Interviewer: The target is a HicB family protein from Lichenibacterium minor: MKPYIGIVHHDAGSAYGVTFPDASGCFSASDTIDDVFVTAEEALGLWLETAAAEMSAIPQPRDLSVLRCDAHWVESFADAAFVIAVPSPARAFHVAA

The starting nanobody is: QVQLQESGGGLVQAGGSLRLSCTASGRTDSIIFMGWFRQAPGKEREFVATVLWSHSAADYADSVKGRFTISRDNAKNTVYLQMNSLKPEDTAVYYCAASTRKAAGHEADYDYWGQGTQVTVSS

Designer: Every structure and every verdict on binding here comes from computation, not from experiment.

Interviewer: Numbering straight along each chain, what happens with the binder replacements H to R at position 55 and G to E at position 105?

Designer: The mutant is far inferior by the score. Binder H55, in CDR2, lies against target H9 and hydrogen-bonds to D11, while binder G105, in CDR3, grazes target G25, C26, A43 and W47. The mutant has no reliable placement. Glutamate may be too large and charged for that mostly nonpolar spot, but either replacement could be responsible.

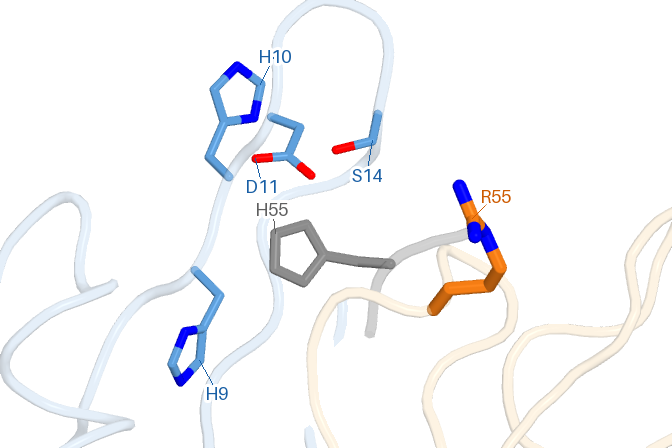
H to R at position 55, overlaid on the earlier pose near target H9, H10, D11 and S14, with the old side chain gray, the new orange and the target's residues blue. In every panel, a dashed line is a polar contact in that particular model; the discussion ignores those that don't recur across predictions.

Interviewer: And G to R at position 105 alone?

Designer: That is predicted to destabilize the complex severely. No dependable pose emerges, and this time a single replacement accounts for it. I infer that a long, charged side chain cannot fit where glycine approaches target A43 and W47.

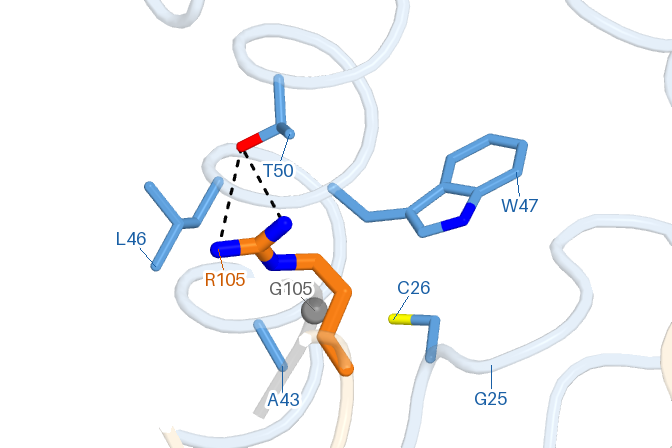
G to R at position 105, beside target G25, C26, A43, L46, W47 and T50.

Interviewer: What about T to V at position 50 with D to T at position 59?

Designer: The score is about level, so the start remains the working design. In CDR2, valine rests against target F27 as the similarly shaped threonine does. Binder T59 loses aspartate's hydrogen bond to the target G25 backbone and only brushes F27. Either that loss is cheap or valine offsets it.

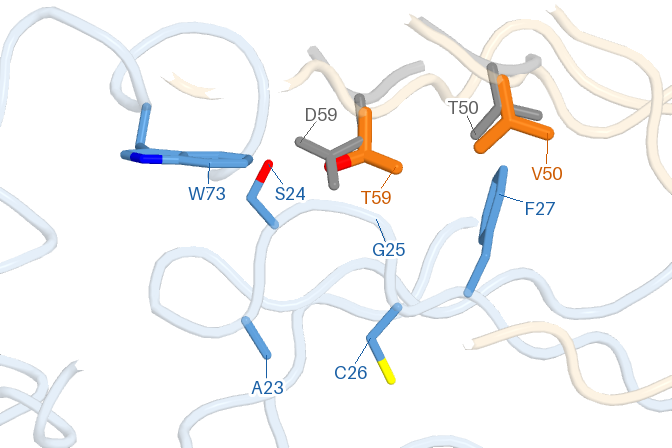
D to T at position 59 and T to V at position 50, near target S24, G25, C26 and F27.

Interviewer: How do F to Y at position 33 and L to N at position 52 fare?

Designer: Together they are far inferior by the score. Binder F33, in CDR1, sits against target F27 and S28, and binder L52, in CDR2, skims target G17 and A29. Both replacements add polar groups that may be costly to bury, though without a trustworthy pose that is conjecture.

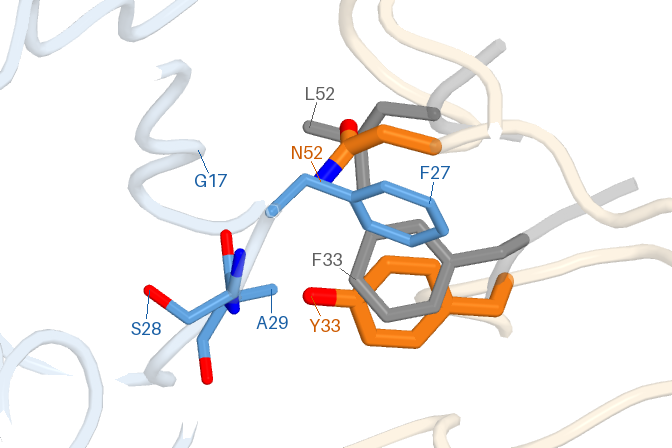
F to Y at position 33 and L to N at position 52, with target G17, F27, S28 and A29.

Interviewer: Take S to I at position 54, D to F at position 59 and K to F at position 102.

Designer: They are predicted to destabilize the complex greatly, and the mutant cannot be placed with confidence. Phenylalanine can supply neither binder K102's salt bridge to target D31 nor binder D59's hydrogen bond to target G25. Binder S54 has only faint contact with target S14 and A15 to lose, but I cannot divide the blame.

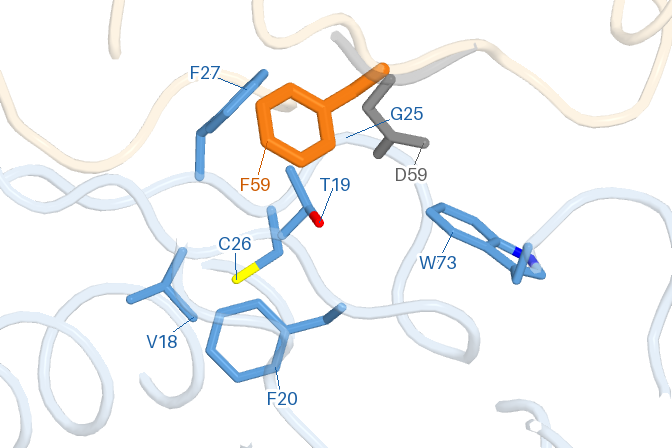
D to F at position 59, overlaid on the earlier pose near target T19, G25, F27 and W73.

Interviewer: What does S to Q at position 54 do by itself?

Designer: It leaves the score essentially unchanged and is not kept. Glutamine trades a glancing contact with target S14 and A15 for one with D11, and binder L52 settles against target G17. A longer polar side chain seems tolerated here without adding anything.

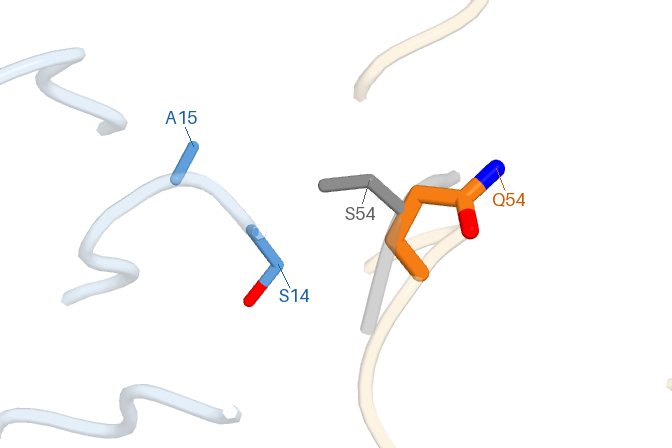
S to Q at position 54, beside target S14 and A15.

Interviewer: And H to G at position 55?

Designer: This mutant is superior by the score and becomes the working design. Glycine gives up histidine's packing on target H9 and its hydrogen bond to D11. In exchange, the binder S56 backbone bonds to target D11, binder L52 meets target A15, and binder F33 reaches target A29. Glycine's small size and flexibility probably let CDR2 seat more closely.

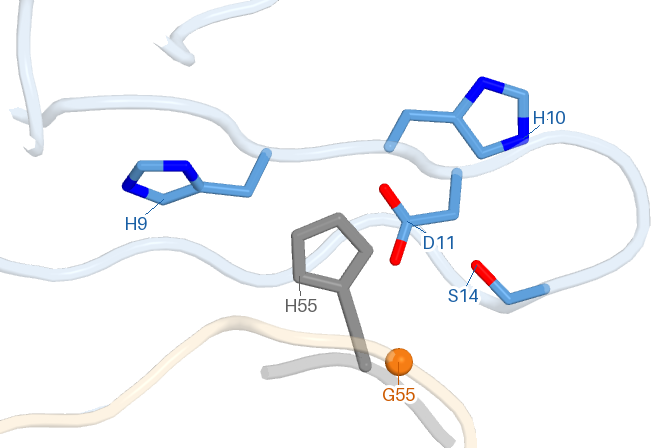
H to G at position 55, with target H9, H10, D11 and S14.

Interviewer: From there, what about L to F at position 52 and G to L at position 105?

Designer: The pair is far inferior by the score and yields no credible pose. In the working design, binder L52 fits against target A15 and F27, and binder G105 lies close to target A43, L46 and W47. Both replacements are nonpolar, so bulk is the likelier problem, at one site or both.

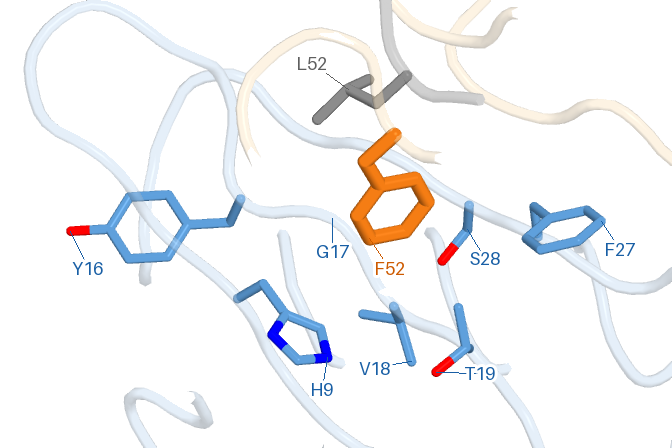
L to F at position 52, near target H9, Y16, G17, F27 and S28.

Interviewer: Consider A to V at position 104 with D to L at position 109.

Designer: These are predicted to stabilize the complex, and both carry forward. Binder V104 keeps the backbone-to-backbone hydrogen bond with target F27 and now packs against that residue too. Binder L109 presses on target L46, which aspartate hardly reaches. Although binder A57 loses contact with target G17, the added nonpolar burial in CDR3 plausibly outweighs that. Neither replacement can be credited alone.

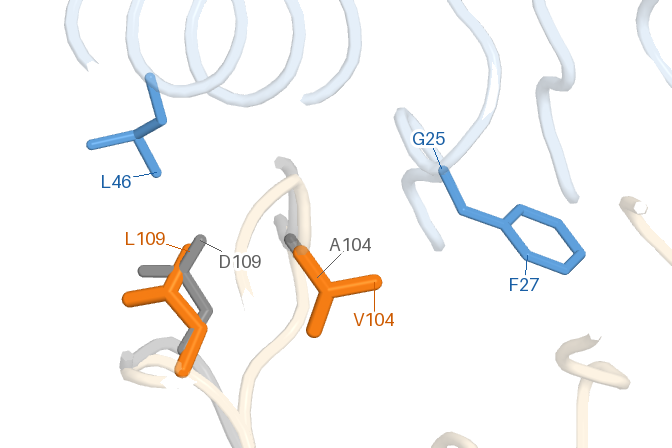
A to V at position 104 and D to L at position 109, with target G25, F27 and L46.

Interviewer: What follows from H to S at position 106?

Designer: It is superior by the score and joins the working design. Histidine lies against T50 on the target's helix and hydrogen-bonds to E54. Serine keeps the T50 contact and bonds to T50 instead, while the binder S54 backbone gains a bond to target S14. A short polar side chain may let the binder sit more snugly.

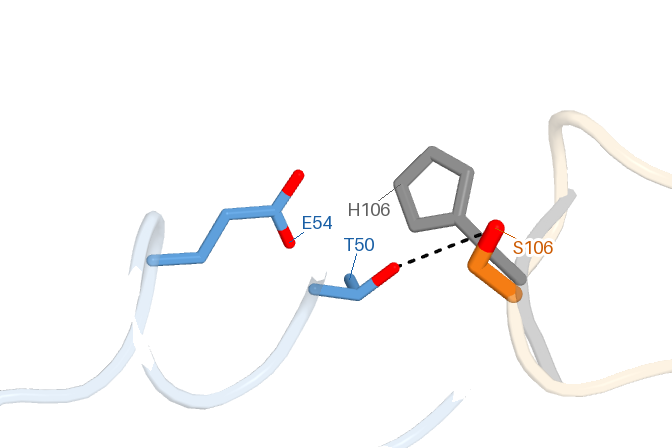
H to S at position 106, beside target T50 and E54.

Interviewer: And A to F at position 103?

Designer: The score is much the same, so alanine stays. Phenylalanine retains the contacts with target E42 and A43 and adds S28 and L46. However, binder F47 loses its packing on target S24, as does binder V104 on target F27. The gains and losses appear to cancel.

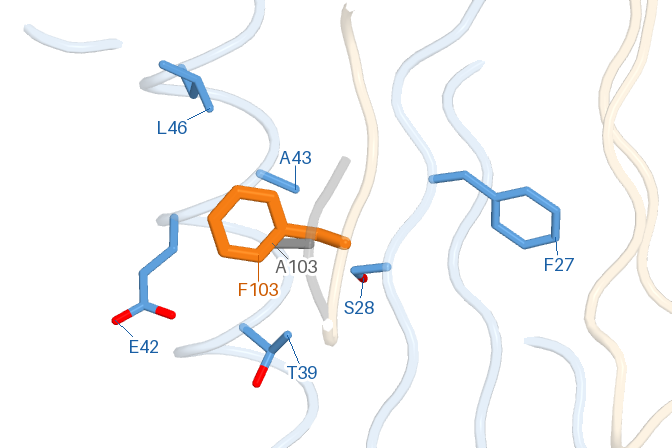
A to F at position 103, among target F27, S28, T39, E42, A43 and L46.

Interviewer: How about G to L at position 55 with D to E at position 59?

Designer: That combination is predicted to destabilize the complex sharply. Binder L55 contacts target H9, H10 and D11, and binder E59 still bonds to target G25. But binder S54 loses its backbone hydrogen bonds to target S14 and A15, and binder L52 shifts from target A15 toward F27 and A29. The larger side chains seem to displace CDR2, though their effects are not separated.

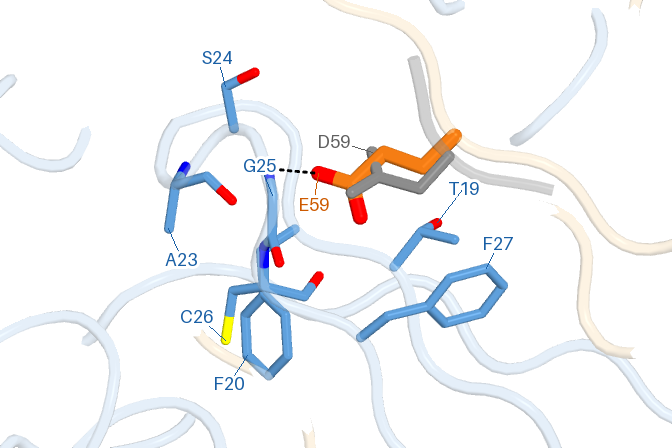
D to E at position 59, near target T19, S24, G25, C26 and F27.

Interviewer: What of F to L at position 33, L to W at position 52 and S to K at position 54?

Designer: By the score, this mutant is far inferior. Binder L33 holds target F27 but lets go of S28 and A29, which binder W52 now covers along with G17. Binder K54 lacks serine's backbone bonds to target S14 and A15, and binder A57 and V104 no longer pack against target F27. The rearrangement probably spoils the fit along the target's strands.

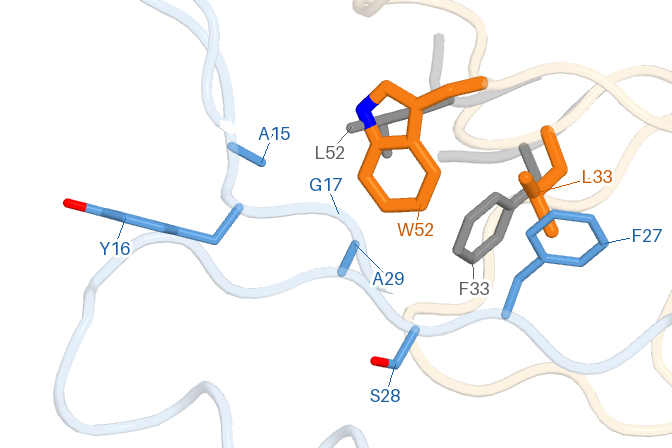
L to W at position 52 and F to L at position 33, with target A15, G17, F27, S28 and A29.

Interviewer: Suppose F to S at position 33, V to M at position 51 and G to W at position 105.

Designer: They are predicted to destabilize the complex heavily. Binder W105 does engage target L46 and W47, but binder S33 loses target S28 and A29, and position 51 remains marginal to target F27. CDR2 also loses backbone hydrogen bonds to target A15 and D11. Tryptophan may wedge the surfaces apart, though losing the ring at position 33 could matter as much.

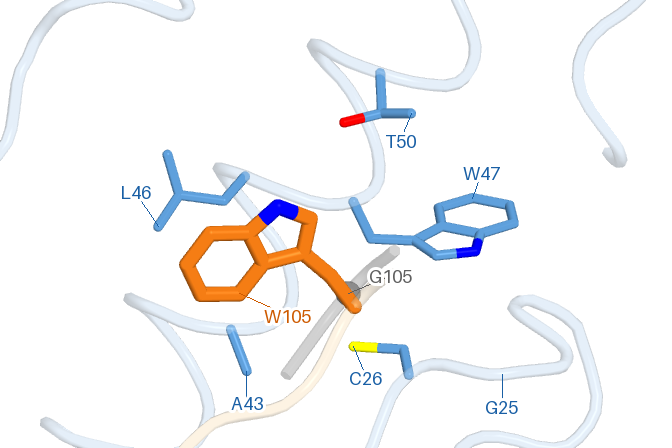
G to W at position 105, beside target G25, C26, A43, L46, W47 and T50.

Interviewer: And D to S at position 29, G to A at position 105 and L to D at position 109?

Designer: The mutant is superior by the score, and all three replacements are kept. Binder A105 nestles against target L46 and W47, which glycine only grazes. Returning to aspartate at 109 gives up packing on target L46, and position 29, in CDR1, has no lasting target contact either way. A methyl group filling a small hollow is the likeliest explanation, although no mutant isolates it.

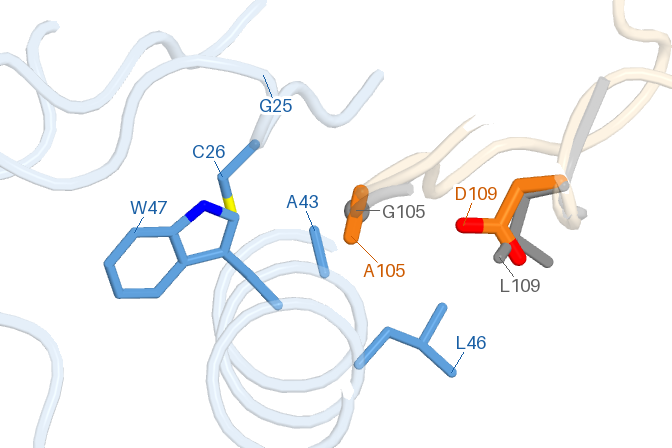
G to A at position 105 and L to D at position 109, with target G25, C26, A43, L46 and W47.

Interviewer: What does A to T at position 58 do?

Designer: It is roughly neutral by the score, so alanine remains. Either side chain in this CDR2 position only skims target T19 and F27, which suggests it contributes little.

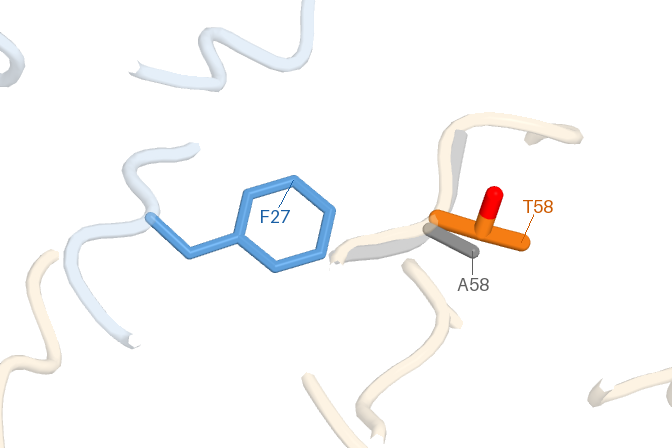
A to T at position 58, beside target F27.

Interviewer: Which design is best overall?

Designer: It is the working design carrying S29, G55, V104, A105 and S106, far superior to the start by the score and with a confidently predicted interface: QVQLQESGGGLVQAGGSLRLSCTASGRTSSIIFMGWFRQAPGKEREFVATVLWSGSAADYADSVKGRFTISRDNAKNTVYLQMNSLKPEDTAVYYCAASTRKAVASEADYDYWGQGTQVTVSS

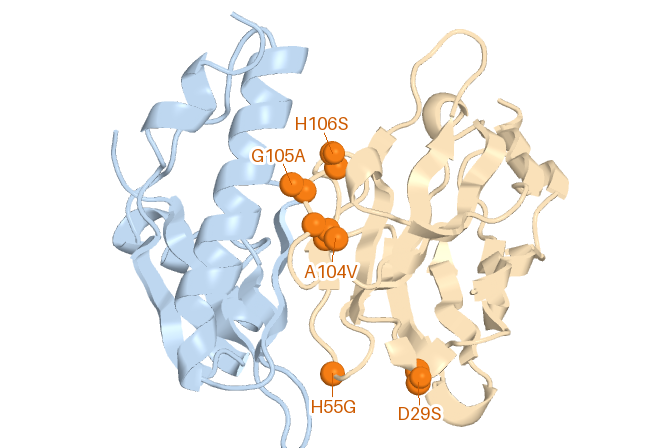
The whole final complex, with the target pale blue, the binder pale orange and the side chains that differ from the start as orange spheres.

Interviewer: So what does this target want from a binder?

Designer: The predictions favor surrounding target F27 with binder F33, T50, A57, D59 and V104. In CDR3, K102 and V104 pair their backbones with target A29 and F27, and the lysine forms a salt bridge to target D31. Against the target's helix, they favor a small nonpolar alanine at binder position 105 and a short polar serine at 106, while alanine suffices at 103. In CDR2, they favor leucine at 52 and glycine at 55, with S54 and S56 hydrogen-bonding to the target loop containing D11, S14 and A15.

They argue against bulk or charge at binder position 105. Replacing F33 or L52 also looks risky, though that evidence comes only from combined replacements. Above all, they disfavor extra side-chain contact that comes at the cost of backbone hydrogen bonds.